# A nanobody against a DsrE/DsrF-like protein

The target is a DsrE/DsrF-like family protein from *Thiohalomonas denitrificans*.

Target sequence: MKLGVVITGEEMAGPAADLLQAAADRNHELRCFLTDTGIRALDQSGIQELVGSDRLTLAVCEFSMERFEQTVPSAVADAVIVGGQYQDAELAHWCDRVVVY

Starting nanobody, numbered sequentially along the chain: QVQLVESGGGLVQAGGTLKLSCAASGSIDGISYMAWYRQAPGKQRELVASINSFGSTDYADSVKGRFTISKDNAENTLYLRMNSLKPEDTAVYYCKAAEPYGWRIVNYWGQGTQVTVSS

Folding the sequences together gives this model.
Amino acid sequence: MKLGVVITGEEMAGPAADLLQAAADRNHELRCFLTDTGIRALDQSGIQELVGSDRLTLAVCEFSMERFEQTVPSAVADAVIVGGQYQDAELAHWCDRVVVY
Amino acid sequence: QVQLVESGGGLVQAGGTLKLSCAASGSIDGISYMAWYRQAPGKQRELVASINSFGSTDYADSVKGRFTISKDNAENTLYLRMNSLKPEDTAVYYCKAAEPYGWRIVNYWGQGTQVTVSS
Repeated sequence: MKLGVVITGEEMAGPAADLLQAAADRNHELRCFLTDTGIRALDQSGIQELVGSDRLTLAVCEFSMERFEQTVPSAVADAVIVGGQYQDAELAHWCDRVVVY
Repeated sequence: QVQLVESGGGLVQAGGTLKLSCAASGSIDGISYMAWYRQAPGKQRELVASINSFGSTDYADSVKGRFTISKDNAENTLYLRMNSLKPEDTAVYYCKAAEPYGWRIVNYWGQGTQVTVSS
């Protein structure tokens, strides 16, 4: 299954990371877009591990990263896509299912 | 497609300074991540310094305070200024660029430039 996850709030980063891990364990194709305070999910070790092992493709909203002064952890800096509205829109077309946190 | 060519390596005395350049064959405006890696004989390739599209930088602990990464989008060039060089910095230095293409990343590597630091 092609699963898209949008994380819009930092308080949901933990629950969203848990969903992503469970979906990765079931070999689903995963894309996740981080926006607003949801960009703090970059600091979740579970999300970093999934990106680093190529089980999750992760994009982050450039505007939100600048606004909240979030940095990309060095462990995944070469794999995180810095994007915006285009990645958000393309996620909806790619996925069988989208979950928003 | 981007090609990367490193230059500026060479032999230098301990305590010396070198500036590495990585010239890109095209615009780097769309490049989300650029980095310098190095590989010493018998060692694994390691990250030295990185810079993202926000201008945010990161450094290996072994080079913090001595090395500075920067880029010039007008010249499509990545730089590494290396101060207070030590024999332990001896390695082949590689330039890396990561370019996003939709929901994919394409990685480009240079061929490397040798840096040798004598005691």

All structures and binding outcomes here are computed predictions, not experimental measurements.

## The surfaces around target Val82 and Gln87

The first mutant changes binder Ser32 in CDR1 and Ser53 in CDR2 to Leu. Neither serine has a steady contact with the target. Against the starting design, which serves as the reference, the pair likely ties on binding. Leu53 rests on target Val82 and Leu32 grazes target Ala77, Asp78 and Val80, while binder Asp58 stops packing against target Ser74. Small gains and losses may cancel, and the reference stays.

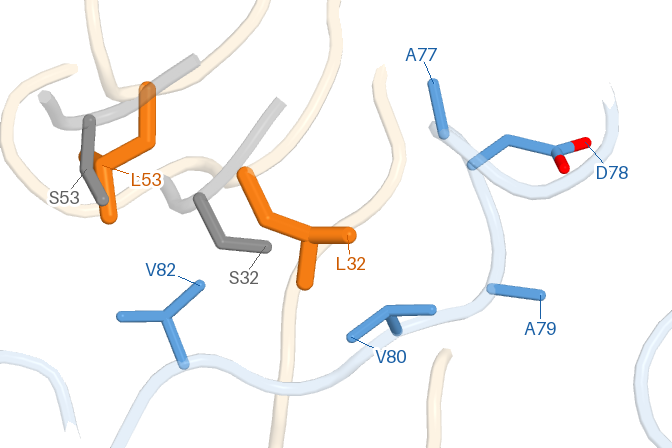
Ser32 to Leu and Ser53 to Leu near target Asp78, Val80 and Val82, with old side chains gray, new ones orange and target residues blue. Only one of the repeated predictions is pictured each time, with dashes for its possible hydrogen bonds; the text follows the consensus of the predictions, so the two can differ.

The next mutations are Tyr33 to Met and Trp103 to Tyr. Tyr33 lies against target Ala77 and Asp78. Trp103, in CDR3, touches target Arg31, Cys32, Phe33, Thr57, Leu58, Ala59, Gln87 and Leu91, and hydrogen-bonds to the Gln87 backbone. Once both are introduced, the nanobody is predicted to become a much weaker binder. No reliable bound arrangement emerges. Tyrosine may be too small to replace the indole, although Met33 could share the blame.

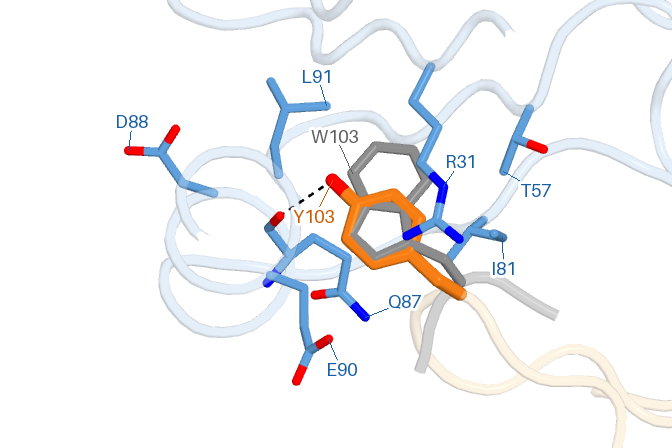
Trp103 to Tyr among target Arg31, Thr57, Gln87 and Leu91.

Ser53 to Tyr is paired with Phe54 to Gln. Ser53 is unengaged, while Phe54 contacts target Glu62, Met65, Glu66 and Val82. Swap these in and the nanobody ends up a far stronger binder in the model. Tyr53 now covers target Val82, and Gln54 hydrogen-bonds to the backbone of target Gln70 and Val72, though binder Asp58 loses its hydrogen bond to target Ser74. The pair seems to keep a ring on the valine while offering an amide to the target loop. This mutant becomes the reference.

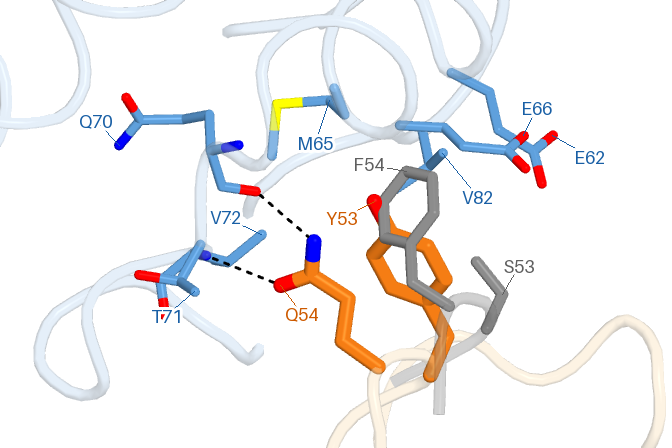
Phe54 to Gln and Ser53 to Tyr beside target Met65, Gln70, Val72 and Val82.

Pro100 to Trp and Trp103 to Ile move the indole within CDR3. Pro100 sits on target Ile81, and Trp103 holds its broad site, now including target Glu90. Against the reference, this mutant likely loses by a wide margin, and its placement on the target is uncertain. A tryptophan three positions away apparently cannot stand in for Trp103.

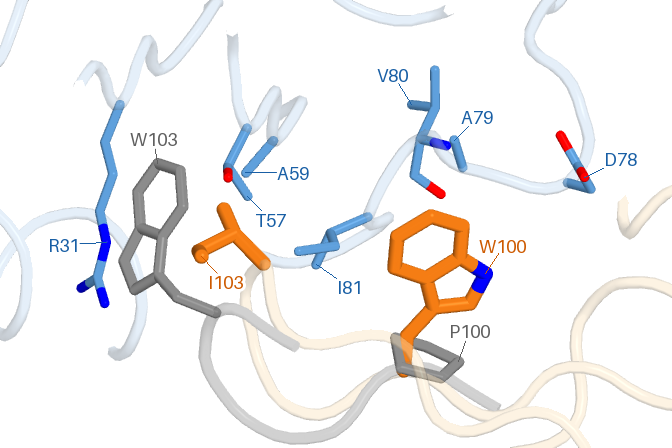
Trp103 to Ile and Pro100 to Trp, laid onto the earlier design's pose near target Arg31, Ala59 and Ile81.

## The target loop from Val72 to Val80

Ser32 to Thr and Asn52 to Phe enlarge two residues that only brush the target, at Val80 and Val72 respectively. With them, the nanobody is expected to bind more weakly. Thr32 meets target Val82 and Phe52 lies on target Val72 and Ala77, but binder Gln54 loses its hydrogen bond to Val72. The added packing may come at the expense of that polar contact.

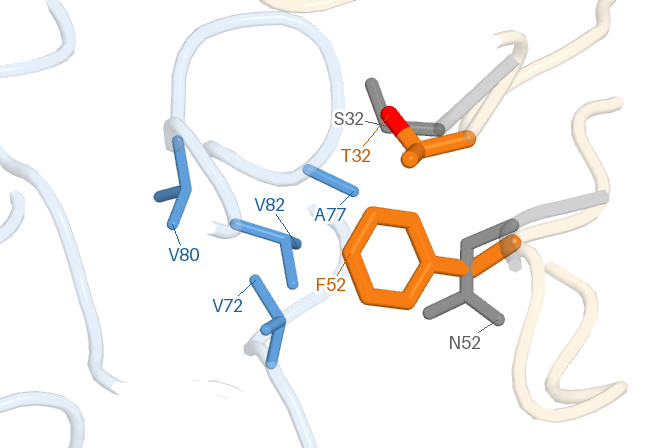
Asn52 to Phe and Ser32 to Thr near target Val72, Ala77 and Val82.

Ser56 to Gly alters a CDR2 residue with no lasting target contact, and Pro100 to Ser alters the one on target Ile81. The nanobody ends up a stronger predicted binder. Gly56 remains unengaged, Ser100 still touches Ile81, and binder Tyr53 also reaches target Val72. The contacts explain little, though both mutations allow more backbone freedom, which may help the loops settle. Both are carried forward.

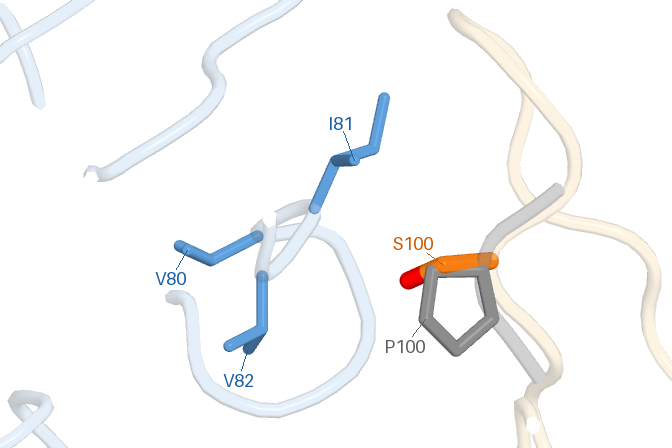
Pro100 to Ser beside target Val80, Ile81 and Val82.

Tyr33 to Asn removes the ring on target Ala77 and Asp78, while Trp103 to Phe shrinks the ring between target Phe33 and Leu91. Against the reference, the pair likely loses heavily. The model cannot place this mutant with confidence. Phenylalanine lacks both the indole's breadth and its NH donor, which may matter, but its effect cannot be separated from that of Asn33.

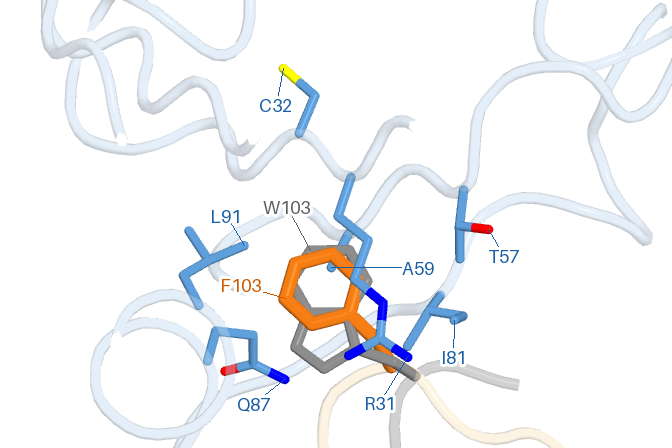
Trp103 to Phe among target Arg31, Ala59, Gln87 and Leu91.

Ser32 to Tyr comes with Ala98 to Asn. Ser32 skims target Val80 and Val82, and Ala98 skims target Asp78. Once they are introduced, the nanobody becomes a tighter binder in the prediction. Tyr32 packs against target Glu62 and Val82 and hydrogen-bonds to Glu62, while Asn98 bonds to the backbone of target Asp78. These gains apparently outweigh losing the salt bridge from binder Lys96 to Asp78 and the contact of binder Tyr53 with target Val72. This is the new reference.

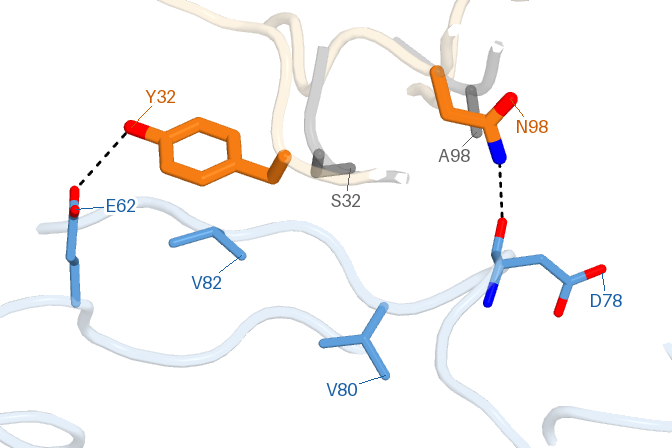
Ser32 to Tyr and Ala98 to Asn with target Glu62, Asp78 and Val82.

## CDR3 and the neighbouring Tyr33

Ser100 to Trp and Gly102 to Asn add bulk to CDR3. In the current reference, Ser100 touches target Ile81 and Val82 and hydrogen-bonds to the Val82 backbone, and the Gly102 backbone bonds to target Gln87. Swap them in and computed binding ends up far weaker. Trp100 keeps the Val82 bond and extends to target Gly83 and Gln87, but Asn102 trades the Gln87 bond for contact with target Glu90. Binder Tyr32 also leaves target Glu62 for Asp78. The extra bulk may disturb the fit across both loops.

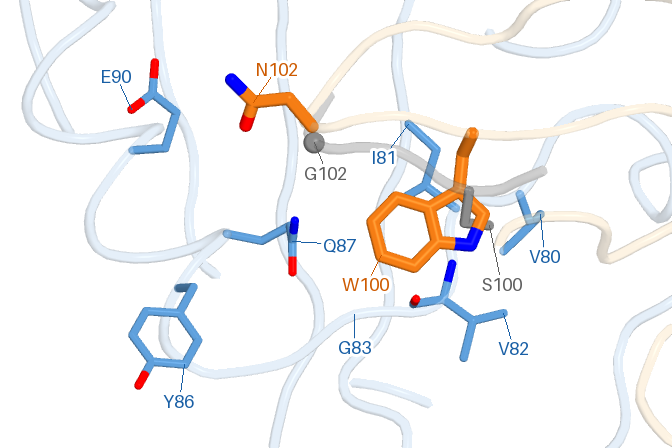
Ser100 to Trp and Gly102 to Asn near target Val82, Gln87 and Glu90.

Tyr33 to Arg changes the residue on target Ala77 and Asp78, and Ser100 to Phe the one on target Ile81 and Val82. Against the reference, a large loss of binding is predicted. Arg33 and binder Lys96 both form salt bridges with Asp78. However, Phe100 lacks the Val82 hydrogen bond, and binder Tyr32 loses target Glu62 and Val82. Charge pairs, which pay a price for shedding water, seem not to compensate.

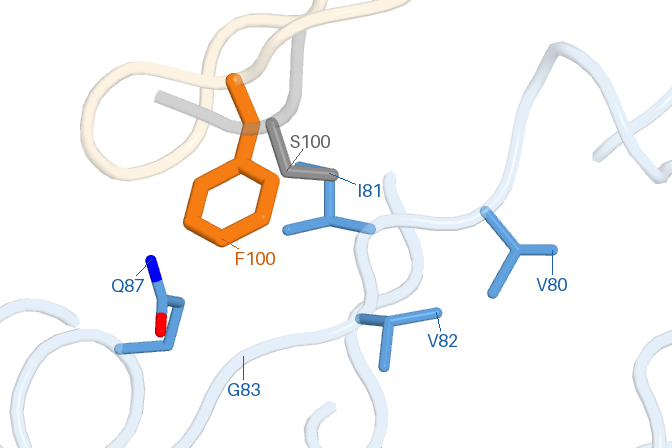
Ser100 to Phe beside target Ile81, Val82 and Gln87.

Tyr33 to Arg returns with Trp103 to Leu, replacing the rings at target Asp78 and at the Phe33 and Leu91 site. The nanobody becomes a much weaker predicted binder, with no dependable binding geometry. Arg33 allowed a defined complex in the previous mutant, so suspicion falls on Leu103, which is hydrophobic but neither broad nor flat.

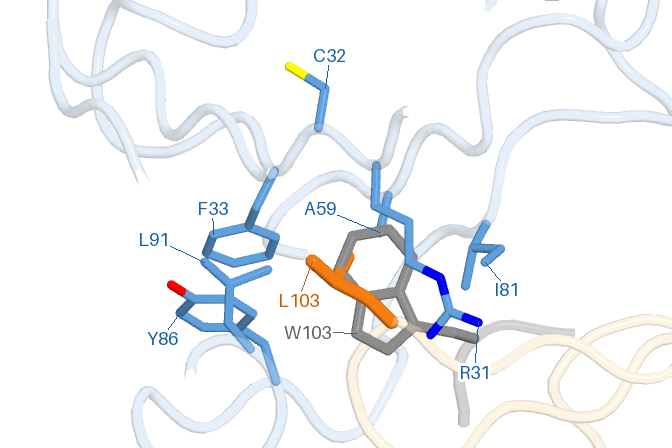
Trp103 to Leu among target Arg31, Phe33, Ala59 and Leu91.

## The patch around target Glu62 and Met65

Tyr53 to Leu and Gln54 to Phe replace the ring on target Val82 and the amide bonded to target Gln70 and Val72. Swap these in and the nanobody is expected to end up far weaker. Leu53 only grazes target Glu62, and Phe54 spreads over target Glu62, Met65, Val72 and Val82 without either hydrogen bond. This supports the inference that the target loop prefers a polar partner, although Leu53 may contribute to the loss.

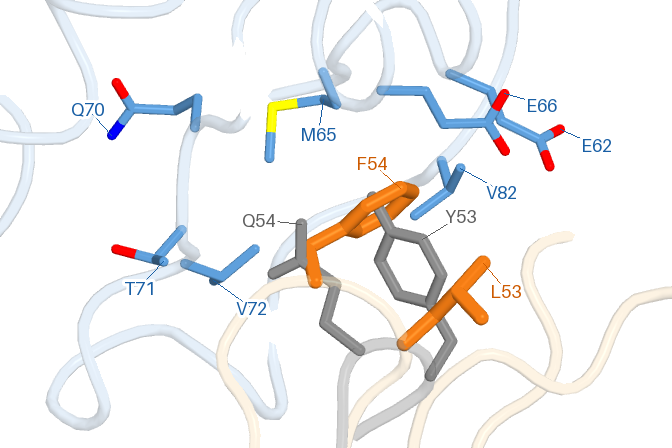
Gln54 to Phe and Tyr53 to Leu near target Glu62, Gln70, Val72 and Val82.

Tyr32 to Met and Tyr53 to Trp change two tyrosines that share target Val82, with Tyr32 also bonded to target Glu62. Against the reference, they likely lose on binding. Trp53 covers target Val60, Met65, Val72 and Val82, while Met32 moves to target Ala79. The Glu62 bond disappears, as does the bond from binder Ser100 to Val82. Wider hydrophobic coverage again seems a poor exchange for hydrogen bonds.

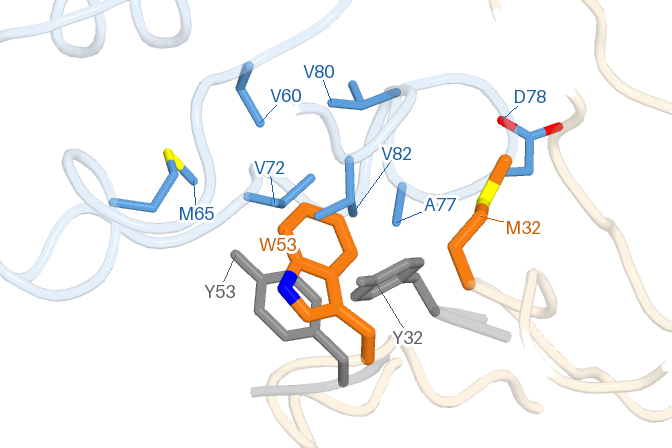
Tyr53 to Trp and Tyr32 to Met near target Val60, Met65, Val72 and Val82.

## CDR3 along target Ile81

Glu99 to Arg reverses a charge that has no stable target partner, and Ser100 to Pro replaces the residue bonded to target Val82. Once both are in place, modelled binding becomes weaker. Arg99 finds no partner either, Pro100 touches only target Ile81, and binder Tyr32 shifts from target Glu62 to Asp78. Proline has neither a hydroxyl nor a backbone NH to donate, which could explain the missing Val82 bond.

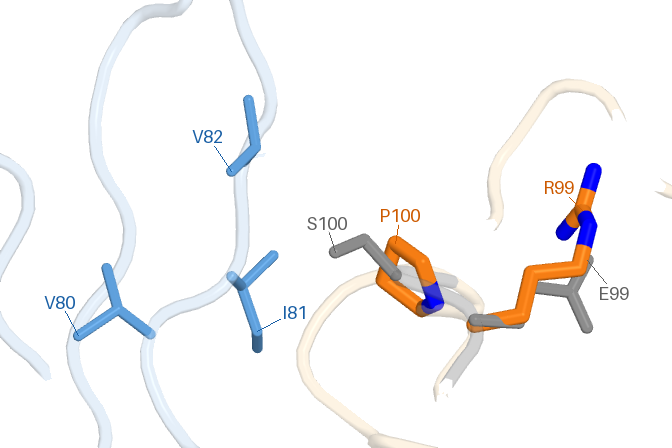
Ser100 to Pro and Glu99 to Arg near target Val80, Ile81 and Val82.

Trp103 to Ile is combined with Arg104 to Tyr. Trp103 spans target Arg31 to Leu91, whereas Arg104 just brushes target Ile81. The nanobody ends up a far weaker binder by prediction, and its orientation is unresolved. An adjacent aromatic residue appears unable to make up for the missing indole.

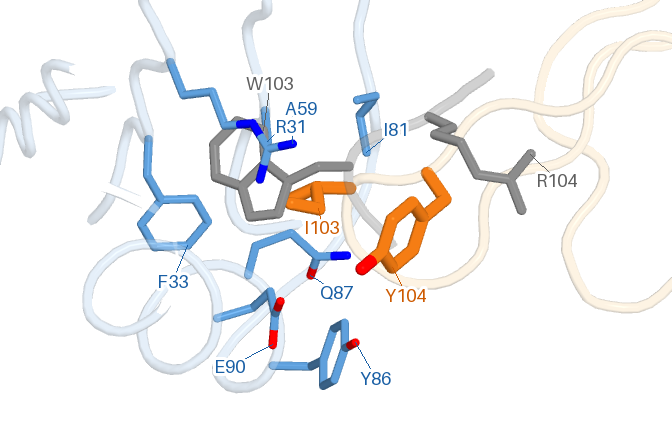
Trp103 to Ile and Arg104 to Tyr, laid onto the earlier design's pose near target Phe33, Ile81 and Gln87.

Arg104 to His and Ile105 to Tyr alter the light contact with target Ile81 and the packing on target Ala79 and Ile81. Against the reference, this pair likely loses. His104 stays peripheral, while Tyr105 adds target Thr57 and a hydrogen bond to the Ala79 backbone. Binder Tyr32, however, gives up target Glu62 and Val82 for Asp78, so the local gain may carry a cost elsewhere.

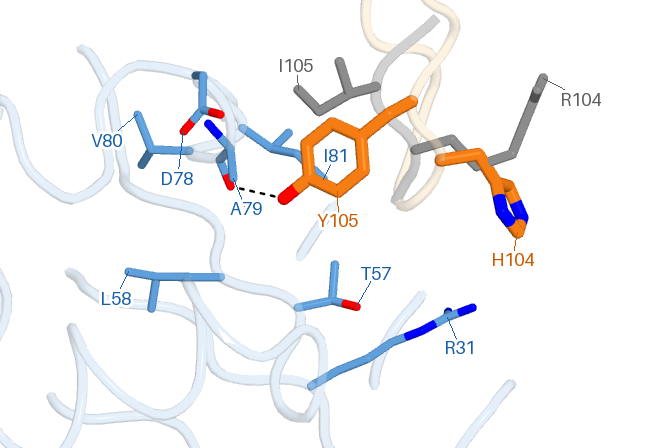
Ile105 to Tyr and Arg104 to His near target Thr57, Ala79 and Ile81.

Asp58 to Glu lengthens a side chain that skims target Ser74, and Ser100 to Pro again changes the partner of target Val82. With both introduced, the nanobody is predicted to become much weaker. Glu58 gains nothing, Pro100 retains only target Ile81, and binder Tyr32 loses target Glu62. Proline is the common factor with the earlier Pro100 mutant, but the contacts do not explain why this loss is larger.

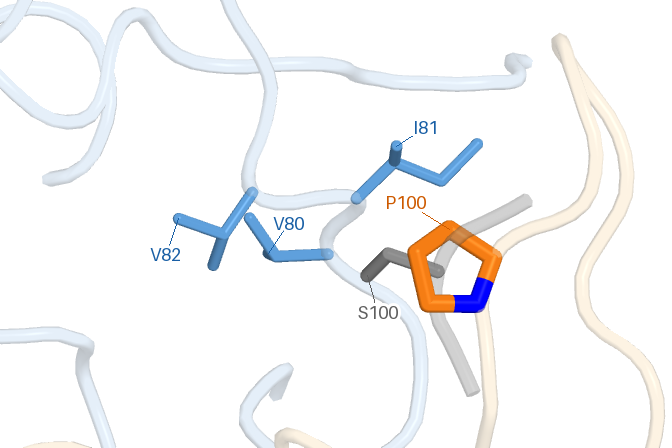
Ser100 to Pro beside target Val80, Ile81 and Val82.

Ser100 to Ile and Trp103 to Thr put β-branched residues in place of those bonded to the backbone of target Val82 and Gln87. Swap them in and expected binding ends up far weaker, with no trustworthy model of the complex. Threonine probably leaves most of the indole's site uncovered, and Ile100 may add to the damage.

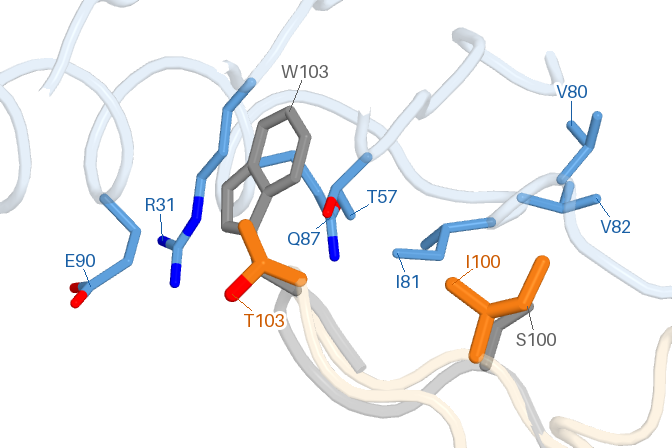
Trp103 to Thr and Ser100 to Ile, laid onto the earlier design's pose near target Arg31, Val82 and Gln87.

## What the target asks of a binder

The best design carries Tyr32, Tyr53, Gln54, Gly56, Asn98 and Ser100. It has a confidently modelled interface and is predicted to bind far better than the starting nanobody.

Final sequence: QVQLVESGGGLVQAGGTLKLSCAASGSIDGIYYMAWYRQAPGKQRELVASINYQGGTDYADSVKGRFTISKDNAENTLYLRMNSLKPEDTAVYYCKANESYGWRIVNYWGQGTQVTVSS

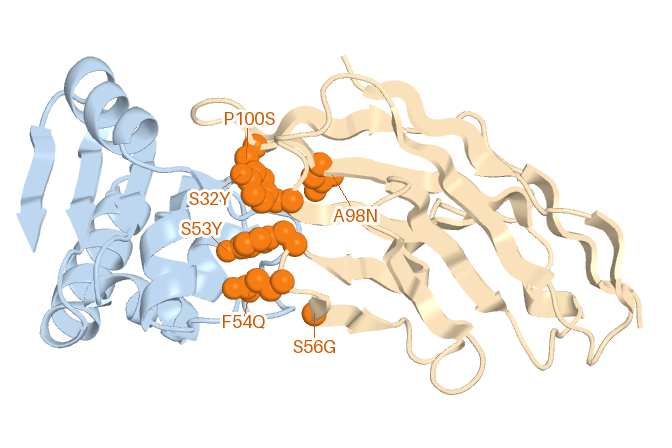
The whole final complex, with the target pale blue, the binder pale orange and side chains that differ from the start as orange spheres.

The predictions favor tryptophan at binder position 103, against target Arg31, Phe33, Ala59, Gln87 and Leu91. Every mutant lacking it loses a well-defined complex, although each also carries a second mutation. Around it, they favor small residues at 100 and 102, as Ser100 and Gly102 bond to target Val82 and Gln87, and a compact hydrophobe at 105 on target Ala79 and Ile81.

Elsewhere, the favored binder has tyrosines at 32 and 53 over target Val82, with Tyr32 bonded to target Glu62, and keeps Tyr33 on target Ala77 and Asp78. Amides at 54 and 98 engage the target backbone at Gln70, Val72 and Asp78.

The predictions discourage replacing Trp103, putting proline or a bulky residue at 100, and adding packing or salt bridges at the expense of these hydrogen bonds. Because all mutations come in pairs, these preferences are firmer for the combinations than for any single residue.